Substitutions in a minibinder against a Gilliamella DUF1090 domain-containing protein

The starting design is a 71-residue minibinder whose two helices, joined by a short loop, lie along the helices of a DUF1090 domain-containing protein from Gilliamella. All structures here are predictions, and every outcome is computed from them rather than measured.

Target sequence: MKSAIRLLSKLSIITLVTAFSVNSYATSNDEYRGLTCDAKKQAIQTKINQAKTANNTNEVTGLEKALQEVNTNCKDETLEEKYKRIVVEKTQNVTDKTKELVEKTKEYAKDKLNANQDKIDALKSKLNDAEKELTEAKNNLADYYNKLKAK

Starting binder sequence: SNNRTLNEVIAELDRDYKAVLDRLEELLERTKDTDSQEELDEIIEELNKLEIRLKAVKNEFLQGIFDAIAQ

The two are predicted to dock like this:
Amino acid sequence: MKSAIRLLSKLSIITLVTAFSVNSYATSNDEYRGLTCDAKKQAIQTKINQAKTANNTNEVTGLEKALQEVNTNCKDETLEEKYKRIVVEKTQNVTDKTKELVEKTKEYAKDKLNANQDKIDALKSKLNDAEKELTEAKNNLADYYNKLKAK
Amino acid sequence: SNNRTLNEVIAELDRDYKAVLDRLEELLERTKDTDSQEELDEIIEELNKLEIRLKAVKNEFLQGIFDAIAQ
């Protein structure tokens, strides 16, 4: 009714802004991750030149489309956006490893005779490493904000 | 829609995720300590609920990061 309609409208706005933030960092090509927009353009142009020298017309067409997409849509990541992206990435890694441990604990509960204690211990170690990385990312993000507020 | 500070969002993640980890360890230890099939079935159901809670904790944290930065 009225509440459901309002919730759907607010969900759209929140989802759009969240998706916009993630899309600002998301590219279709892992090879170019972390490069500035100018560096991405130069890397693509170098590949275009190589494809032209090789007479690979299909590759040239694809790369020229990719260059146009970067020219139109690429935005350099701010330091704040970088710290946020890293925290998001480490959070997802931690939650993925936690889910794996949940799944293995369910397997252990179902088959006590074939307990996989060594597998559980190995996953706990991987989770601990992921937690350390998330803690570092959270601390770096918090330190950045605290420097801004200290002024 | 009113915004928490970034530090408050991080503190909420730390608290909520720690609760998930603590519960998971409790369920693992109970699994080790019991031979009762009824208790093992209960533990599996609690683990299913914990997985749902874990997803909610992640989603609330990511939303909180967005809200704090949009300020």

The binder's first helix sets Y17, L24 and L28 against the target, while D14 and E25 form salt bridges with target K138 and K124. Its loop meets target K112, and its second helix runs back along the target through L47, L54 and F61. Each trial alters the working design, the best so far, and is compared with it. Substitutions are always in the binder, and residues numbered above 71 belong to the target.

Trial 1. What does L47→W do in the second helix?

Result: The modelled interaction gets much weaker. Binder L47 rests against target V102, T105 and K106, whereas the tryptophan variant cannot be placed reliably. The large ring may not fit the space that leucine fills.

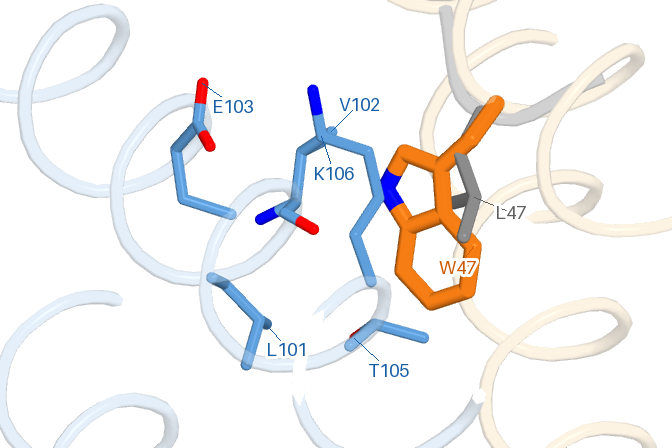
L47→W laid onto the earlier pose near target V102, T105 and K106, with the old side chain gray, the new one orange and target residues blue. These views use one predicted model apiece and draw its polar contacts as dashes; some don't hold up in repeat predictions, and the text doesn't count them.

Trial 2. How does D35→A fare in the loop?

Result: The predicted interaction weakens. Binder D35 forms a salt bridge with target K112, which alanine cannot do. The variant's placement is uncertain, however, so the cause could be lost polarity or altered loop shape as easily as lost charge.

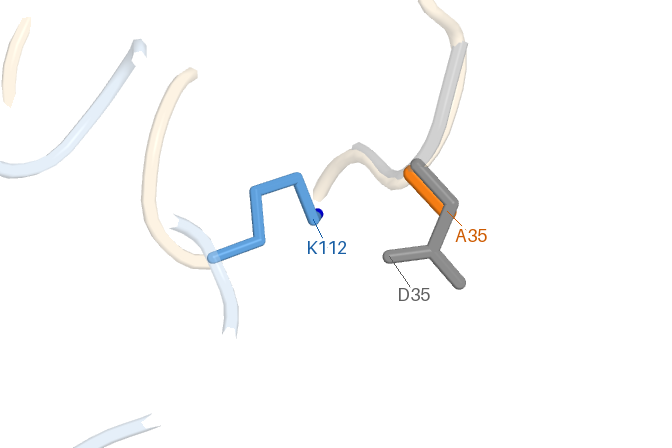
D35→A beside target K112.

Trial 3. What follows from E51→Y/L62→D, both in the second helix?

Result: The pair weakens the modelled interaction. Binder E51 pairs with target K99 and K106, though it also sits near the like-charged E103, and L62 touches target V88. The variant has no dependable pose. Removing the first charge or putting a new one beside valine could each be responsible.

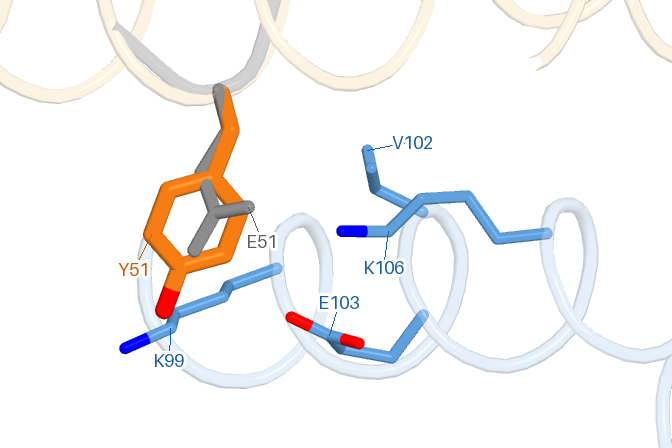
E51→Y laid onto the earlier pose, with target K99, V102, E103 and K106.

Trial 4. What happens with L13→Y/D33→N in the first helix?

Result: The modelled interaction gets stronger, and both substitutions enter the working design. Binder L13 has no consistent partner, but tyrosine reaches target L134. Position 33 makes no lasting contact before or after. Elsewhere, binder F61, L62 and I65 gain contacts with target K138, T91 and L141, respectively. Added packing around the tyrosine is a plausible explanation, although neither substitution is tested alone.

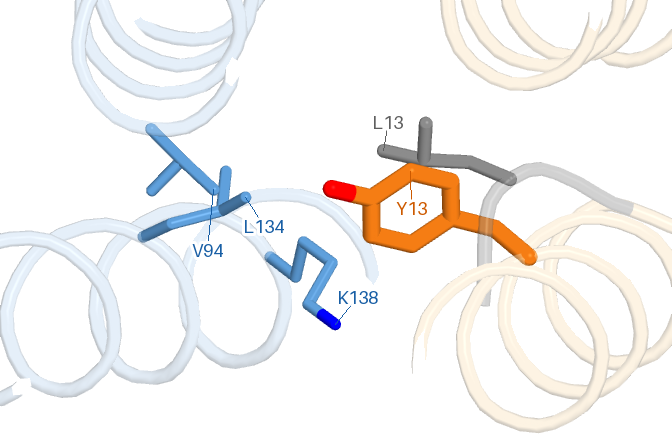
L13→Y with target V94, L134 and K138.

Trial 5. What does F66→D do near the end of the second helix?

Result: The predicted interaction strengthens, so D66 is carried forward. Phenylalanine lies against target K84, while aspartate forms a salt bridge with it, probably a better match for the lysine's charged tip. The binder also shifts: its Q37 and L40 reach target L113, while L6 leaves target L141 and Y145, and Y13 leaves L134.

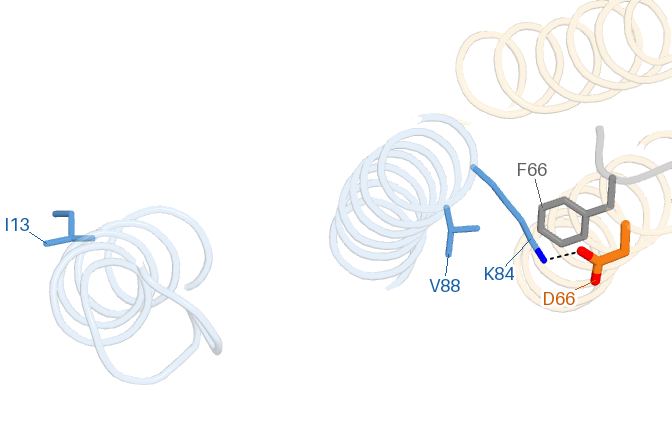
F66→D with target K84 and V88.

Trial 6. How does I69→F fare one turn farther along?

Result: The modelled interaction gets weaker. Binder I69 touches target E80 and K84, and phenylalanine adds L141, Y144 and Y145. The pose moves, restoring contacts at binder L6 and N7 but drawing Q37 and L40 off target L113. Gains at one end may come at the expense of the other.

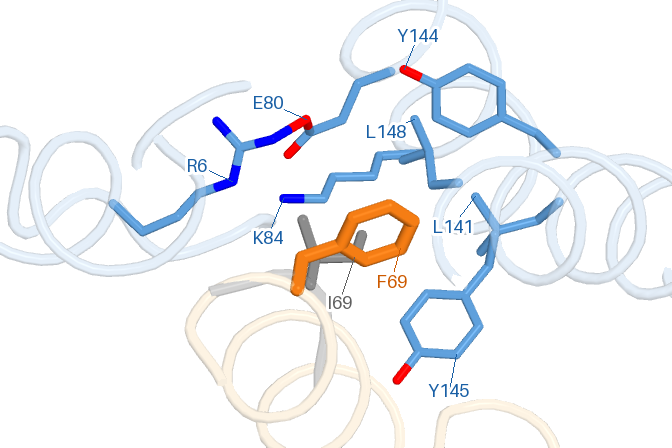
I69→F with target E80, K84, L141, Y144 and Y145, the old binder laid onto the new pose.

Trial 7. What comes of L21→R in the middle of the first helix?

Result: The modelled interaction becomes much stronger, and R21 joins the working design. Leucine only grazes target T98, whereas arginine lies against L127 and forms a salt bridge with E131. Its long stem and positive tip appear well suited to a hydrophobic residue beside an acid. As the pose shifts, binder L6, I10 and Y13 regain target L141, K138 and L134, while contacts with target L113 and E80 are lost.

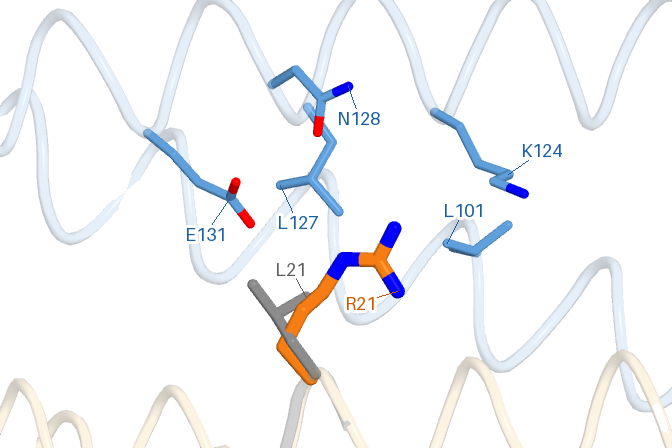
L21→R with target L127, N128 and E131, the old binder laid onto the new pose.

Trial 8. What does T31→D do just before the loop?

Result: The predicted interaction is about the same, and the working design keeps T31. Aspartate retains threonine's contact with target A109 and its backbone hydrogen bond to K112, but loses Y108. It gains a salt bridge to K112 as binder D35 loses its own, suggesting that one acid merely replaces another. Binder L28 and K32 also each give up a contact.

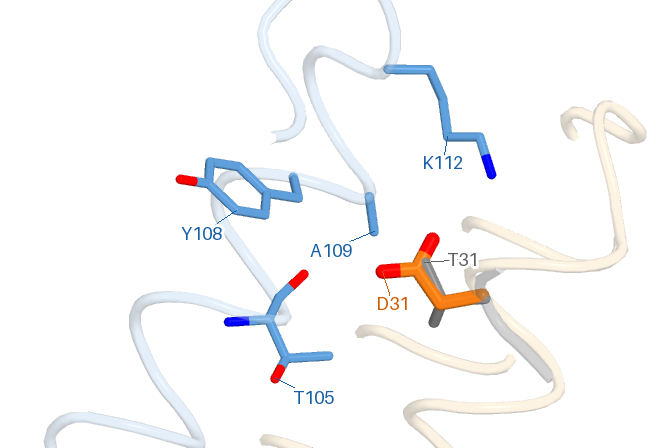
T31→D with target Y108, A109 and K112.

Trial 9. What happens with K32→I/E51→L, one in each helix?

Result: The modelled interaction weakens sharply. Position 32 keeps its backbone bond to target K112, but both it and binder L28 lose Y108. Leucine at 51 touches target K99 and V102 and forfeits the salt bridges to K99 and K106. Both trials replacing E51 fare poorly, which suggests its charge matters, though neither isolates it.

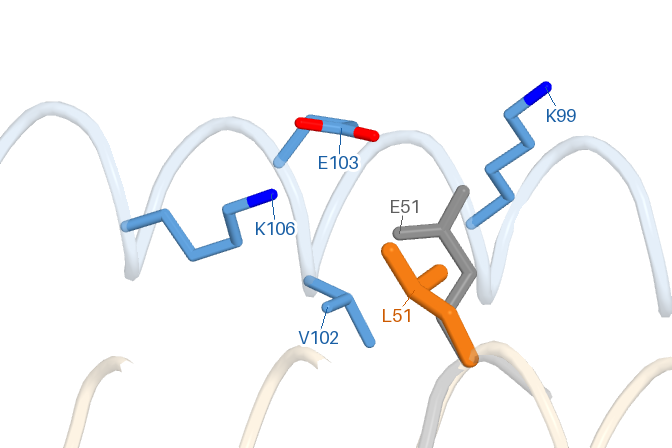
E51→L with target K99, V102, E103 and K106, the old binder laid onto the new pose.

Trial 10. How does L62→K/I69→F fare in the second helix?

Result: There is little change in the modelled interaction, and neither substitution is kept. Lysine at 62 holds on to target V88 but loses T91, which binder Y13 and K58 now touch. F69 adds target E80, L141 and Y144 to isoleucine's K84 and Y145. As in trial 6, the ring's wider contact comes with no overall gain.

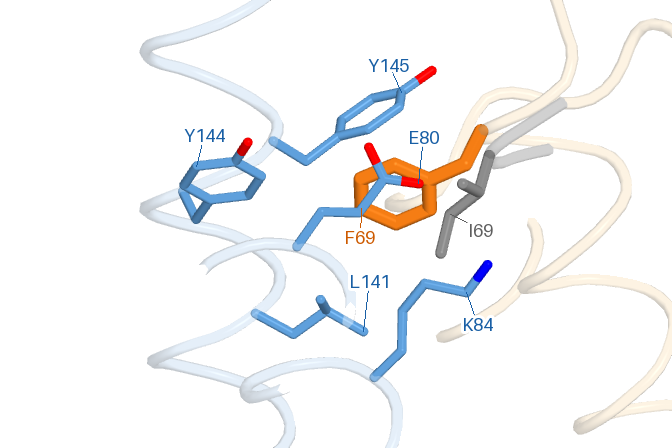
I69→F with target E80, K84, L141, Y144 and Y145.

Trial 11. What follows from F61→H in the second helix?

Result: The predicted interaction is far weaker. Binder F61 nestles against target V87, T91 and K138, which histidine scarcely reaches. The smaller, more polar ring probably cannot fill this space between the target's helices.

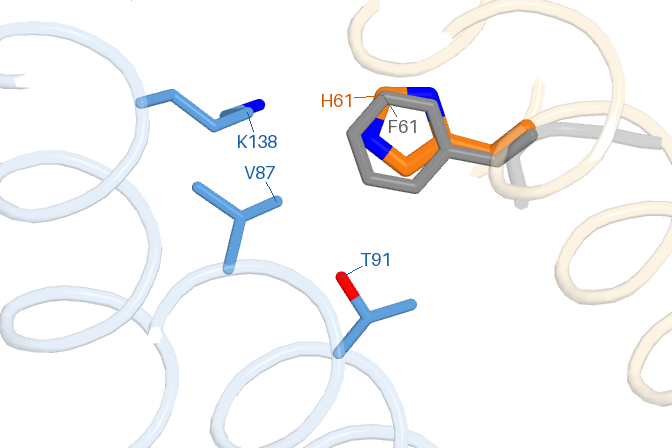
F61→H with target V87, T91 and K138.

Trial 12. What does the combination T31→L/F61→H do?

Result: Again the modelled interaction gets much weaker. H61 has no stable contact with the target. L31 still touches target Y108 and A109, but the backbone bonds from binder positions 31 and 32 to K112 disappear. Since F61→H alone causes a large drop, the effect of T31→L remains unclear.

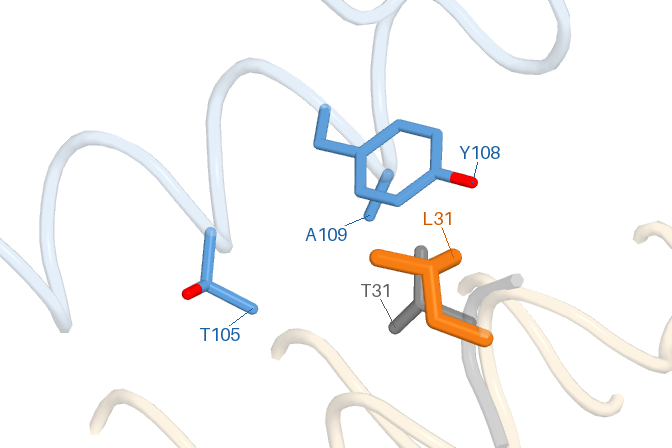
T31→L with target T105, Y108 and A109.

Trial 13. What comes of D35→S in the loop?

Result: The modelled interaction holds roughly steady, and D35 stays. Serine only brushes target K112, so the salt bridge seems dispensable in this design. Its small polar side chain may suit the loop better than alanine, although alanine was tried in the starting design.

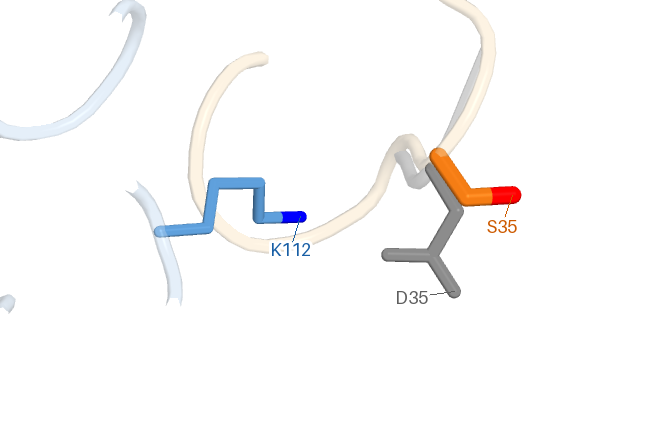
D35→S beside target K112.

Trial 14. What does D35→W do at the same position?

Result: A much weaker interaction is predicted. Tryptophan trades the salt bridge for packing against target K112 and L113. Because serine also loses the bridge and is tolerated, the likelier problem is a bulky hydrophobic group in this short turn.

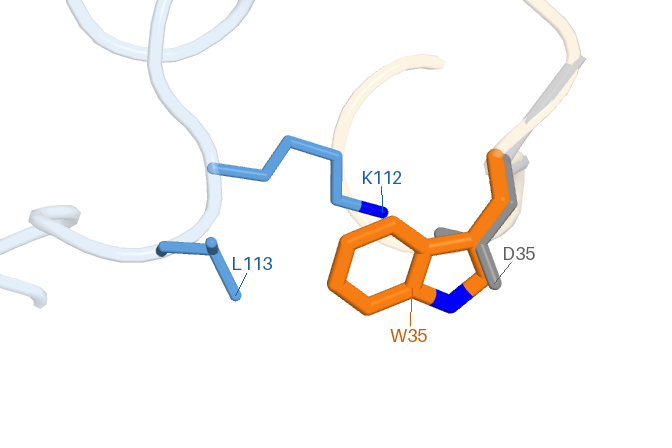
D35→W with target K112 and L113.

Trial 15. How does K32→F/L47→I fare?

Result: The modelled interaction is essentially unchanged, and the pair is not carried forward. F32 keeps lysine's contacts with target Y108 and K112 and adds A115, N116, Q117 and I120. Meanwhile binder L28 loses Y108 and L40 loses K112, perhaps offsetting this. I47 meets target V102, T105 and K106 just as leucine does, consistent with a site that accepts medium aliphatic side chains.

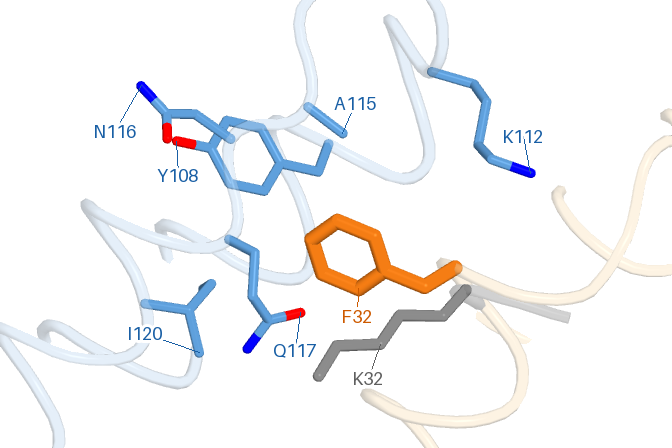
K32→F with target Y108, K112, A115, N116, Q117 and I120.

Trial 16. What happens with L24→S/I44→Y, one in each helix?

Result: The pair makes the modelled interaction much weaker. Binder L24 sits against target L101 and V102, which serine hardly touches. Tyrosine at 44 keeps target K110 and exchanges A109 for K106, while binder E51 loses its bridge to K99. Uncovering the hydrophobic patch is a likely cost, but the two effects are not separated here.

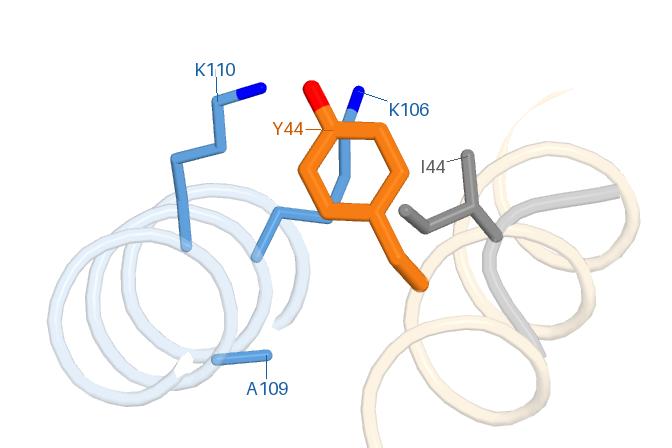
I44→Y with target K106, A109 and K110.

Trial 17. What does K32→A do at the end of the first helix?

Result: The predicted interaction stays about level, so K32 remains. Alanine preserves the contact with target Y108 and the backbone bond to K112, and removes a positive charge near target K124. Neither lysine's length nor that repulsion appears to matter much.

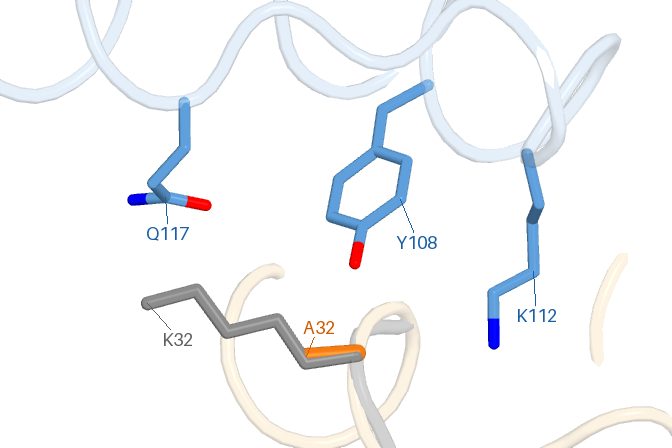
K32→A with target Y108, K112 and Q117.

Trial 18. What follows from I44→W early in the second helix?

Result: The modelled interaction is much the same, and I44 is retained. Like tyrosine, tryptophan lies against target K106 and K110 instead of A109 and K110. Binder E51 loses its bridge to K106. This tolerance of a large ring points toward L24→S as the main cost in trial 16, without proving it.

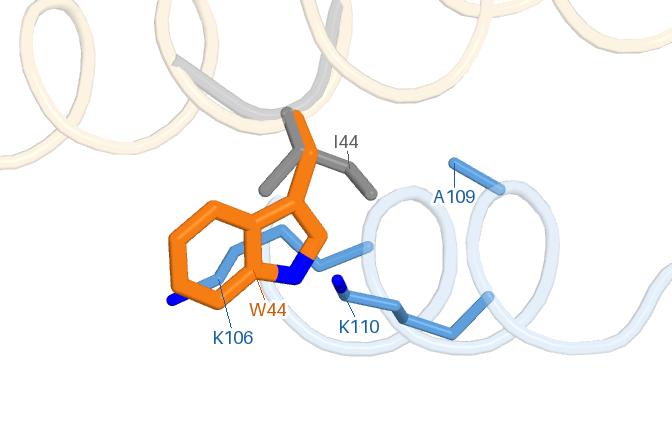
I44→W with target K106, A109 and K110.

Trial 19. How does L54→T fare in the middle of the second helix?

Result: The modelled interaction gets far weaker. Leucine spans target T95, T98 and K99, but threonine reaches only the first two, and binder E51 also loses its packing and salt bridge with K99. The shorter, polar side chain probably leaves the center of the interface underfilled.

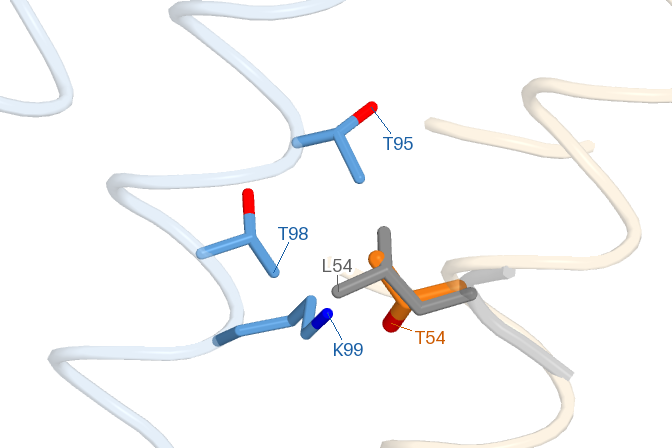
L54→T with target T95, T98 and K99.

The best design overall is the one from trial 7, carrying L13→Y/L21→R/D33→N/F66→D. Its modelled interaction is much stronger than that of the starting design.

Final binder sequence: SNNRTLNEVIAEYDRDYKAVRDRLEELLERTKNTDSQEELDEIIEELNKLEIRLKAVKNEFLQGIDDAIAQ

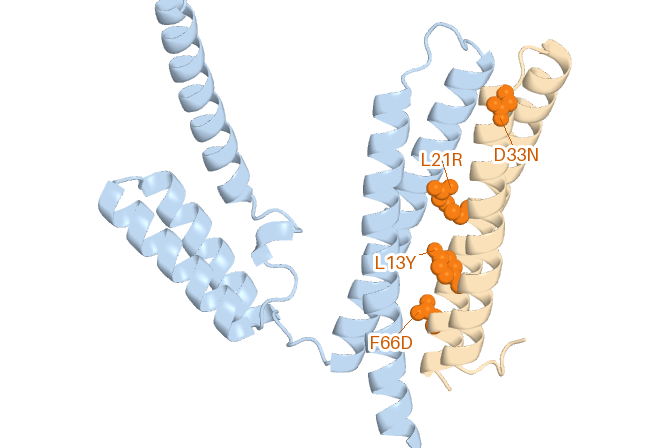
The final complex, with the target pale blue, the binder pale orange and side chains that differ from the start as orange spheres.

Against this target, the predictions favor a closely fitted hydrophobic strip on the binder: phenylalanine at 61, leucine at 54, probably leucine at 24, and leucine or isoleucine at 47. Y17 and L28 also line the interface, though neither is varied. Tyrosine at 13 adds packing on target L134, with its benefit seen only alongside N33.

Around that strip, the predictions favor complementary charges, above all arginine at 21 facing target L127 and E131, then aspartate at 66 facing K84, and probably glutamate at 51 near K99 and K106. Binder position 35 suits a small polar residue, while 32 and 44 accept quite different side chains without gain. The changes to avoid are smaller or more polar residues in the hydrophobic strip and tryptophan at 35 or 47. Larger rings at 32, 44 or 69 make new contacts but bring no predicted advantage in the variants tried.